A binder for this site had to cover a helical patch of small and aliphatic side chains, accommodate the charged residues around it, and fit against an adjoining loop. The target was a phage integrase N-terminal SAM-like domain-containing protein from Actinomycetes, and the starting binder was a 69-residue minibinder with two helices at the interface. All structures and binding effects were model predictions, and experiments might show otherwise.

Target sequence: METILLAPSASLPVEDRLHLAIAAYLARYKDLSRKHAATDLRAFVSWCQERGLQPLQAQRPHIELYVRWMQEQARYKPSTVSRRLSVVIGFFRTCVIDGVLEHSPADYVRRPHVPPESPTLA

Starting binder sequence: MSSKKEHIKFLKEILKMAEKYYKKLEKEYKIAQKSSNSKNKKKILKKLMKGVKRVIKSLKKELKELEKQ

A model of the two together, with the target as the first chain:
Amino acid sequence: METILLAPSASLPVEDRLHLAIAAYLARYKDLSRKHAATDLRAFVSWCQERGLQPLQAQRPHIELYVRWMQEQARYKPSTVSRRLSVVIGFFRTCVIDGVLEHSPADYVRRPHVPPESPTLA
Amino acid sequence: MSSKKEHIKFLKEILKMAEKYYKKLEKEYKIAQKSSNSKNKKKILKKLMKGVKRVIKSLKKELKELEKQ
């Protein structure tokens, strides 16, 4: 059965398709992580908008540029970079599951190294 | 535009689409109830409808708090 939950999105304006896809993604989260995921997705959407890039049209090099921007220009901690990248990866995977995209542009993006936290010093 | 104004605008747009999505899921659930060939589809739709309803409630609460400040 090919009843695609987001199938009508093809007739929507591009921004409405994006926000519908985000709403569908957030619906799969529970608890506090939903609020954090929305914040992390807004950061990605804003980064795209500043560069004239439609988020649903992003390609793997754009996602790799986003990672480098977070590291080198925004200077986020490695753990924050990793978390925000994980949300972007999950978002695009949900877009494939829901039929919004055929392929995820985030597949095979190299994850930045996150040093382990130092043990608590007693 | 301030970072807070941009966040409020973002949440409002997601809320609008979440409400539209919930109505679509209700229609799909009603169709699935009339069909006897996919019990798994009904279960998936019901679970997703619960999630979308939680998102709508959470977004409304967050927007109310943000707009008070």

Each design mutated the baseline, meaning the best binder up to that point. Residues below belong to the binder unless assigned to the target.

When p.Arg54Ser was assessed, the binder was predicted to underperform the starting baseline. Arg54, in helix 2, had sat near the like charge of target Arg34. Serine removed that pairing but hardly reached the arginine, and Tyr21 lost target Ala24, so any relief from repulsion was apparently insufficient.

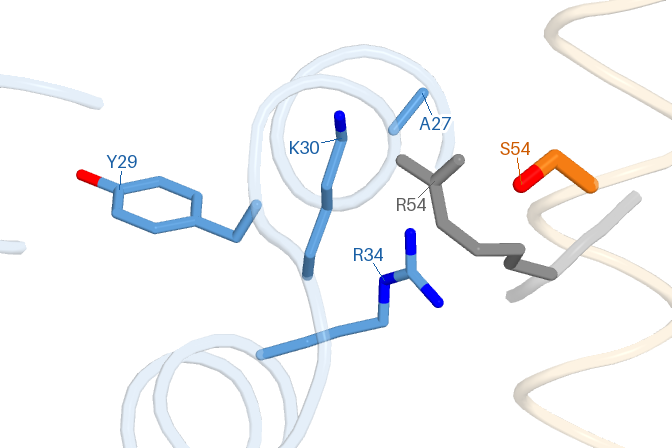
The p.Arg54Ser mutation near target Ala27 and Arg34, with the old side chain gray, the new one orange and target residues blue. Throughout, dashed lines are the polar contacts of just the one model drawn; some don't hold up in repeat predictions, and the text doesn't count them.

Grafting p.Glu13Ala and p.Ala18Leu onto the baseline greatly loosened its predicted grip. In helix 1, Glu13 had rested on target His19 and Ala18 had grazed target Ala23. The mutant could not be placed reliably, leaving lost packing and crowding as possible causes.

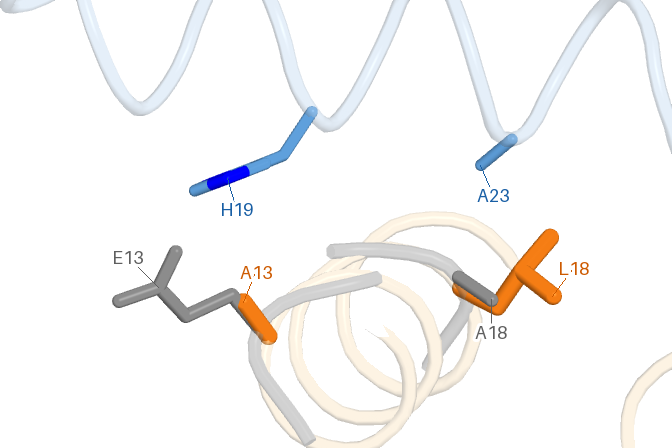
The p.Glu13Ala and p.Ala18Leu mutations with target His19 and Ala23.

With p.Glu13Lys and p.Ser58Asp, predicted binding improved, and the pair entered the baseline. Lys13 kept the contact with target His19 and added a salt bridge to target Glu15. Asp58 formed a salt bridge with target Arg34, which serine had scarcely reached, although it also lay near the like charge of target Asp31. Either new charge pair could have contributed.

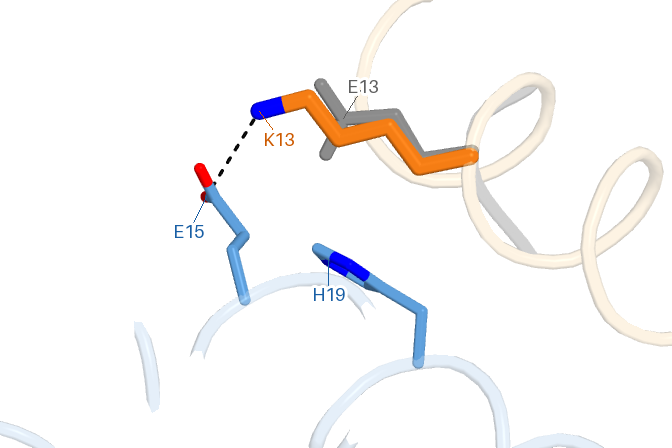
The p.Glu13Lys mutation with target Glu15 and His19.

The design carrying p.His7Asp and p.Leu48Phe was a looser predicted binder than the baseline. Asp7 exchanged a hydrogen bond to target Arg42 for a salt bridge, while position 48 shifted from target Arg28 to target Leu6. Phe10, Tyr21 and Val52 each lost a contact, suggesting that disturbed packing outweighed the added attraction.

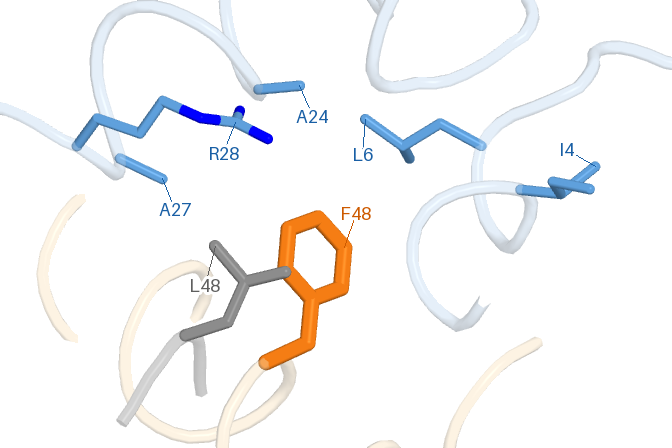
The p.Leu48Phe mutation with target Leu6 and Arg28.

Assessed alone, p.Asn40Ser was predicted to perform like the baseline and was not kept. Asn40, in helix 2, had only brushed target Glu2, and serine made no lasting contact, as expected of a peripheral position.

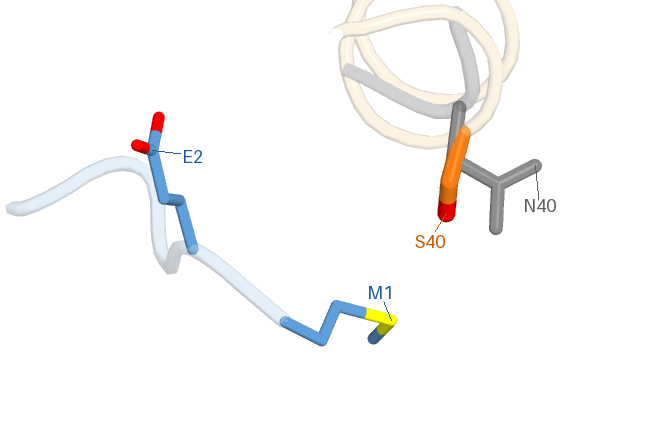
The p.Asn40Ser mutation near target Met1 and Glu2.

Adding p.Leu45Trp and p.Leu48Val weakened the modelled grip. Leu45 had lain against target Ile4, but the larger tryptophan found no stable partner. Val48 reached that isoleucine in place of target Arg28, while Ile44 lost it. Helix 2 seemed to have rearranged its contacts with the loop without benefit.

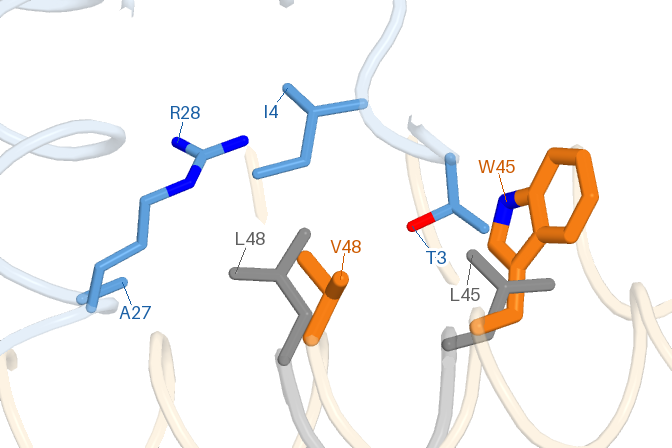
The p.Leu45Trp and p.Leu48Val mutations with target Ile4 and Arg28.

For p.Lys24Trp, the result was better predicted binding, and the mutation was carried forward. Lysine, in helix 1, had only skimmed the target loop, whereas tryptophan packed against target Leu6, Ala7 and Pro8. Its broad ring probably buried this nonpolar stretch better than a flexible, charged chain. Lys41 and Leu48 also gained loop contacts, although Ile44 lost one.

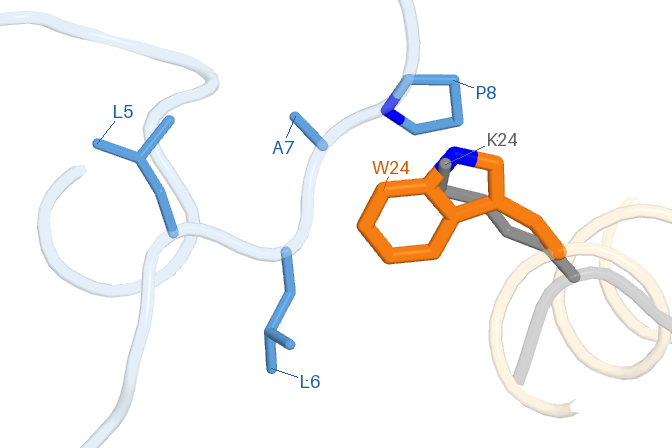
The p.Lys24Trp mutation with target Leu6, Ala7 and Pro8.

The combination of p.Glu19Lys and p.Leu25His gave a weaker predicted binder. Position 19 made no persistent target contact with either charge. His25 lay against target Leu5, where leucine had grazed target Leu6, but Trp24 and Leu48 both lost target Leu6 and Lys41 lost target Ile4. The cost plausibly came from unsettling the loop.

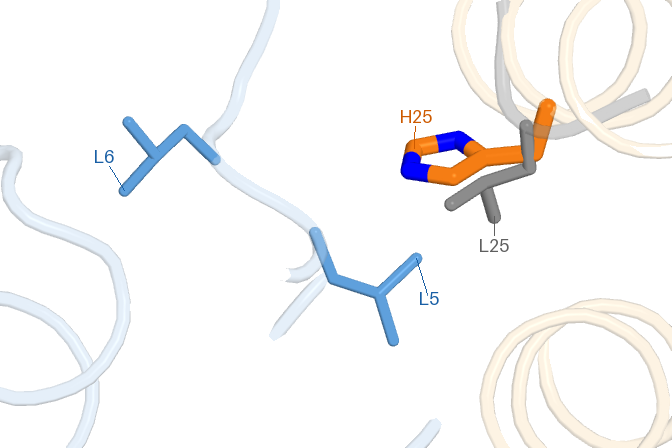
The p.Leu25His mutation with target Leu5 and Leu6.

Tested together, p.Ser3Glu, p.Lys20Tyr, p.Arg54Ser and p.Val55Leu were predicted to outperform the baseline, and all were retained. Glu3 turned a marginal contact with target Arg42 into a salt bridge. Tyr20 covered target Pro8 and Leu12, where lysine had held no contact, and Leu55 added target Ala23 to valine's partners, target Leu26, Ala27 and Arg34.

Ser54 replaced the like-charge pairing with hydrogen bonds to target Arg34, one involving backbone. Because this mutation had been unfavorable alone, it either depended on its new surroundings or was offset by the others.

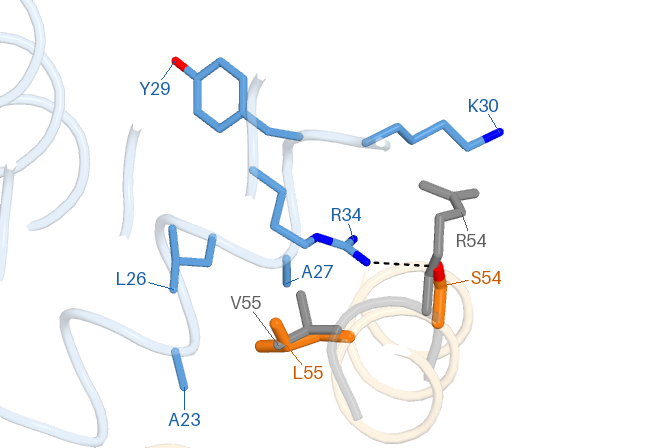
The p.Val55Leu and p.Arg54Ser mutations with target Ala23, Leu26, Ala27 and Arg34.

Introducing p.Met17Gly and p.Tyr21Ala loosened the predicted grip. Met17 had spanned target Asp16, His19 and Leu20. Tyr21 had hydrogen-bonded to the backbone of target Leu6 and packed against target Ala7, Pro8, Leu20 and Ala24. The small replacements made only glancing contacts, probably leaving the center underfilled, and glycine may also have destabilized helix 1.

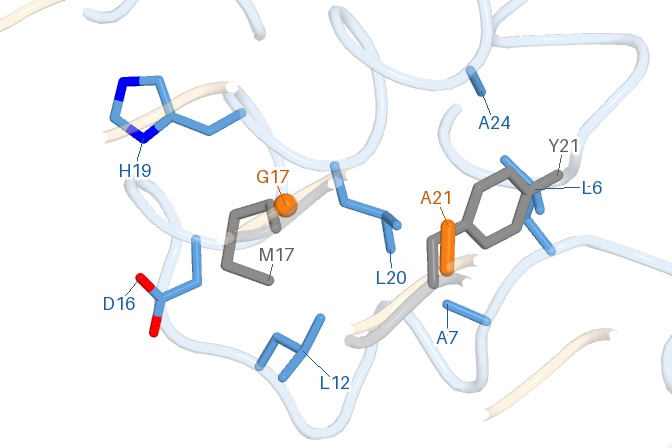
The p.Tyr21Ala and p.Met17Gly mutations with target Leu6, Asp16, His19, Leu20 and Ala24.

With p.Phe10Tyr, p.Ile14Met, p.Ala18Ile and p.Leu48Phe, predicted binding deteriorated. Tyr10 added target His19, Met14 kept isoleucine's partners, Ile18 pressed on target Ala23, and Phe48 reached target Leu5 and Ala24. However, Glu3 lost its salt bridge, and Met17 and Tyr20 each lost a contact. The added bulk may have shifted helix 1.

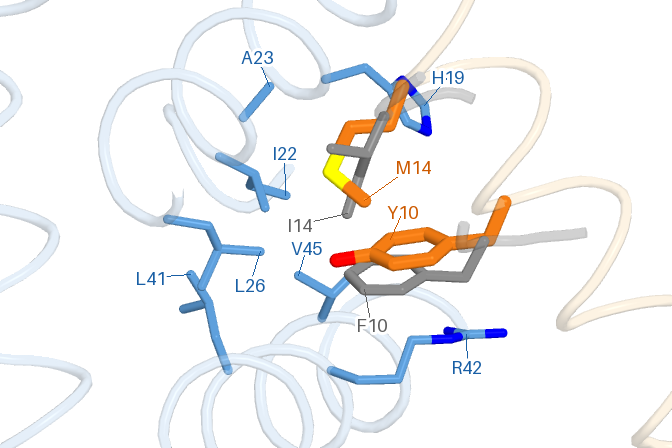
The p.Phe10Tyr and p.Ile14Met mutations with target His19, Ile22, Ala23, Leu26 and Arg42.

The design bearing p.Lys13Leu, p.Met17Ile, p.Asp58Ser and p.Glu62Tyr was expected to bind less tightly than the baseline. Leu13 and Ile17 kept their predecessors' partners, and Tyr62 settled against target Lys35, which also gained a salt bridge from Glu65. These gains apparently did not offset the loss of the Asp58 salt bridge and of Tyr21's hydrogen bond and some of its packing.

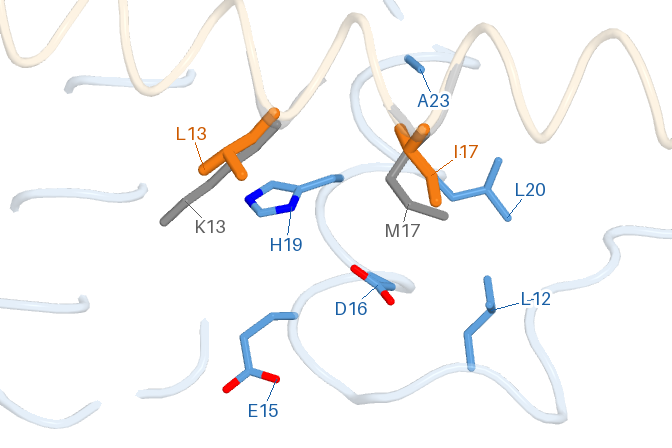
The p.Met17Ile and p.Lys13Leu mutations with target Asp16, His19 and Leu20.

On assessment, p.Ile14Val with p.Lys47Arg matched the baseline in predicted binding and was not adopted. The shorter Val14 kept target Ile22 and Ala23 but lost target Leu26, while position 47 stayed off the interface. Extra Phe10 packing and a salt bridge from Lys16 to target Asp16 may have compensated.

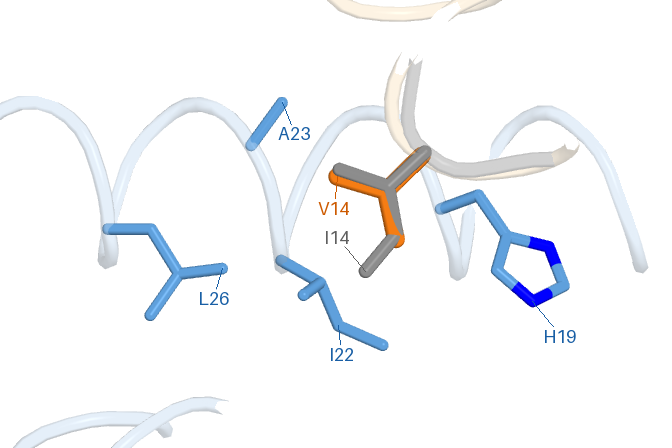
The p.Ile14Val mutation with target Ile22, Ala23 and Leu26.

Grafting on p.Ile44Phe and p.Leu48Asn left the predicted grip about the same, and the baseline stood. Position 44 moved from target Leu6 to target Ile4, and Asn48 gave up leucine's faint contacts. Trp24 made the same switch of partners, and Tyr21 lost its hydrogen bond, suggesting that the loop had more than one workable arrangement.

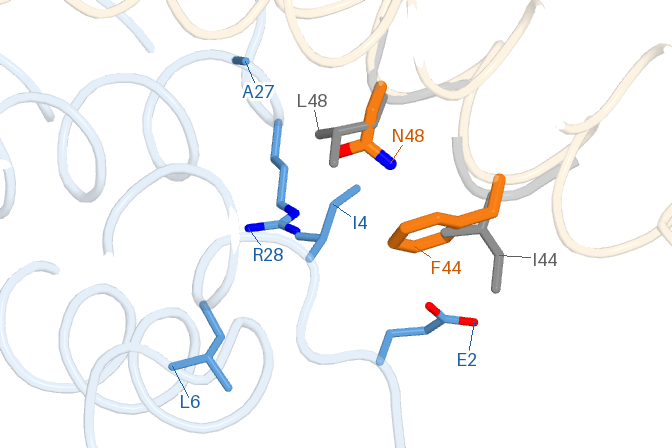
The p.Ile44Phe and p.Leu48Asn mutations with target Ile4, Leu6 and Arg28.

For p.Glu3Asp, p.His7Tyr, p.Met17His and p.Tyr21Met, the outcome was poorer predicted binding. Asp3 preserved the salt bridge to target Arg42, but Tyr7 lacked histidine's hydrogen bond to it. His17 kept methionine's partners and added a hydrogen bond to target Asp16. Met21 lay on the target helix but no longer held the loop, and Tyr20 lost target Leu12. The cause could not be narrowed to one mutation.

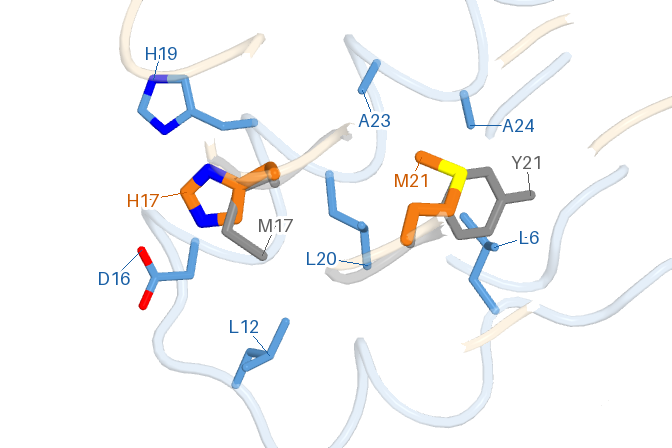
The p.Tyr21Met and p.Met17His mutations with target Leu6, Asp16, His19, Leu20 and Ala24.

The binder with p.Ile44Val and p.Leu45Ala was predicted to be about as tight as the baseline, which was retained. Val44 packed against target Ile4 instead of target Leu6, and position 45 remained marginal. Tyr21 lost its hydrogen bond, while Trp24 and Lys16 gained contacts. This part of helix 2 appeared to tolerate smaller side chains.

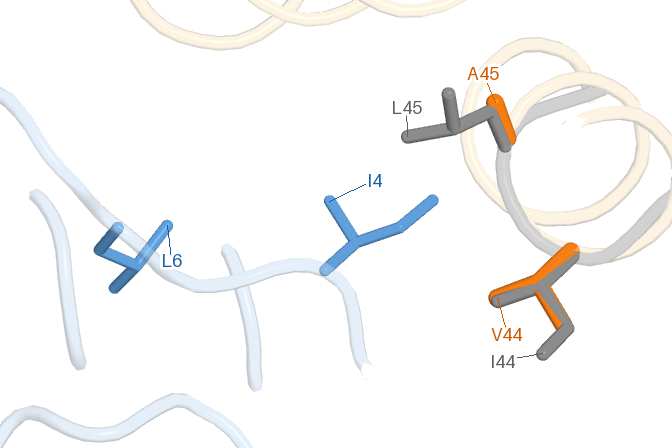
The p.Ile44Val and p.Leu45Ala mutations with target Ile4 and Leu6.

Evaluated as a set, p.Lys13Asp, p.Ile14Val, p.Tyr21Thr and p.Gly51Pro were predicted to perform like the baseline and were not kept. Asp13 still lay on target His19, Val14 lost target Leu26, and Thr21 gave up nearly all of tyrosine's contacts. Pro51 packed against target Ala27, which glycine had only grazed. Together with new salt bridges from Glu6 and Lys16, this may have balanced the losses, so Tyr21 was not indispensable.

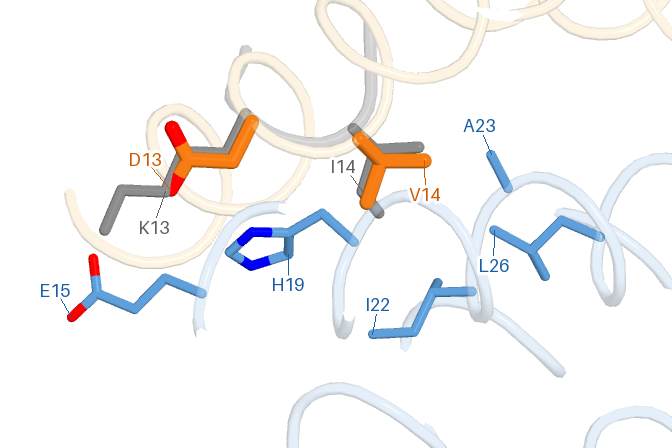
The p.Ile14Val and p.Lys13Asp mutations with target His19, Ile22, Ala23 and Leu26.

Adding p.Lys16His, p.Met17Thr, p.Ala18Val and p.Leu48Tyr sharply loosened the modelled grip. His16 and Thr17 both fell short of target Asp16, and Val18, like alanine, barely met target Ala23. Tyr48 reached target Ile4 and hydrogen-bonded to the backbone of target Thr3, but Tyr20 and Tyr21 lost loop contacts. Adjacent β-branched residues, which suit helices poorly, may have compounded these losses.

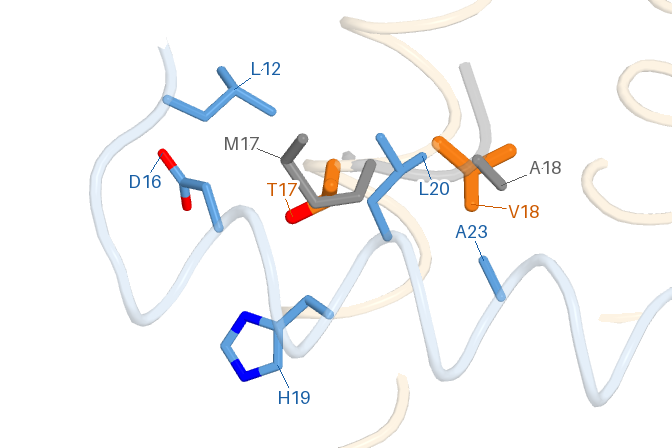
The p.Met17Thr and p.Ala18Val mutations with target Asp16, His19, Leu20 and Ala23.

With p.Phe10Trp, p.Met17Ser, p.Ala18Val and p.Leu25Ile, predicted binding deteriorated greatly. Trp10 kept target Ile22 and Arg42, and position 25 remained uninvolved. Ser17 held only target His19, while Val18 packed against target Ala23 and Ile14 lost it. Shortening position 17 while enlarging position 18 probably spoiled the fit between the helices.

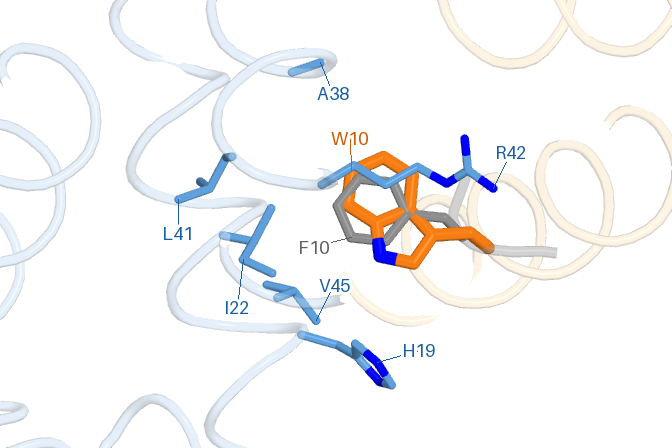
The p.Phe10Trp mutation with target Ile22 and Arg42.

The best design overall carried p.Ser3Glu, p.Glu13Lys, p.Lys20Tyr, p.Lys24Trp, p.Arg54Ser, p.Val55Leu and p.Ser58Asp. It was predicted to bind far better than the starting binder, with a confidently modelled interface.

Final binder sequence: MSEKKEHIKFLKKILKMAEYYYKWLEKEYKIAQKSSNSKNKKKILKKLMKGVKSLIKDLKKELKELEKQ

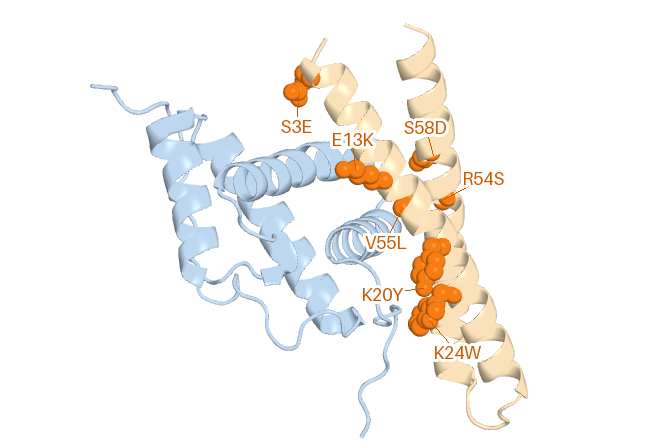
The whole final complex, with the target pale blue, the binder pale orange and side chains that differ from the start as orange spheres.

The predictions favored a nonpolar center, with Phe10, Ile14, Met17, Val52 and Leu55 covering the target helix from His19 to Ala27. Against the target loop they favored aromatic rings at positions 20, 21 and 24, of which Trp24 alone gave an isolated gain. Around target Arg42 and Arg34, the preferred design placed acids at positions 3 and 58 and hydrogen-bonding side chains at 7 and 54. Positions 13, 40, 44 and 47 appeared more permissive.

Every design that replaced Met17, enlarged Ala18 or put an aromatic ring at position 48 fared worse, although these mutations always came with others. The predictions therefore favored keeping a long, flexible side chain at 17 and a small one at 18, and avoiding bulk that displaced existing contacts.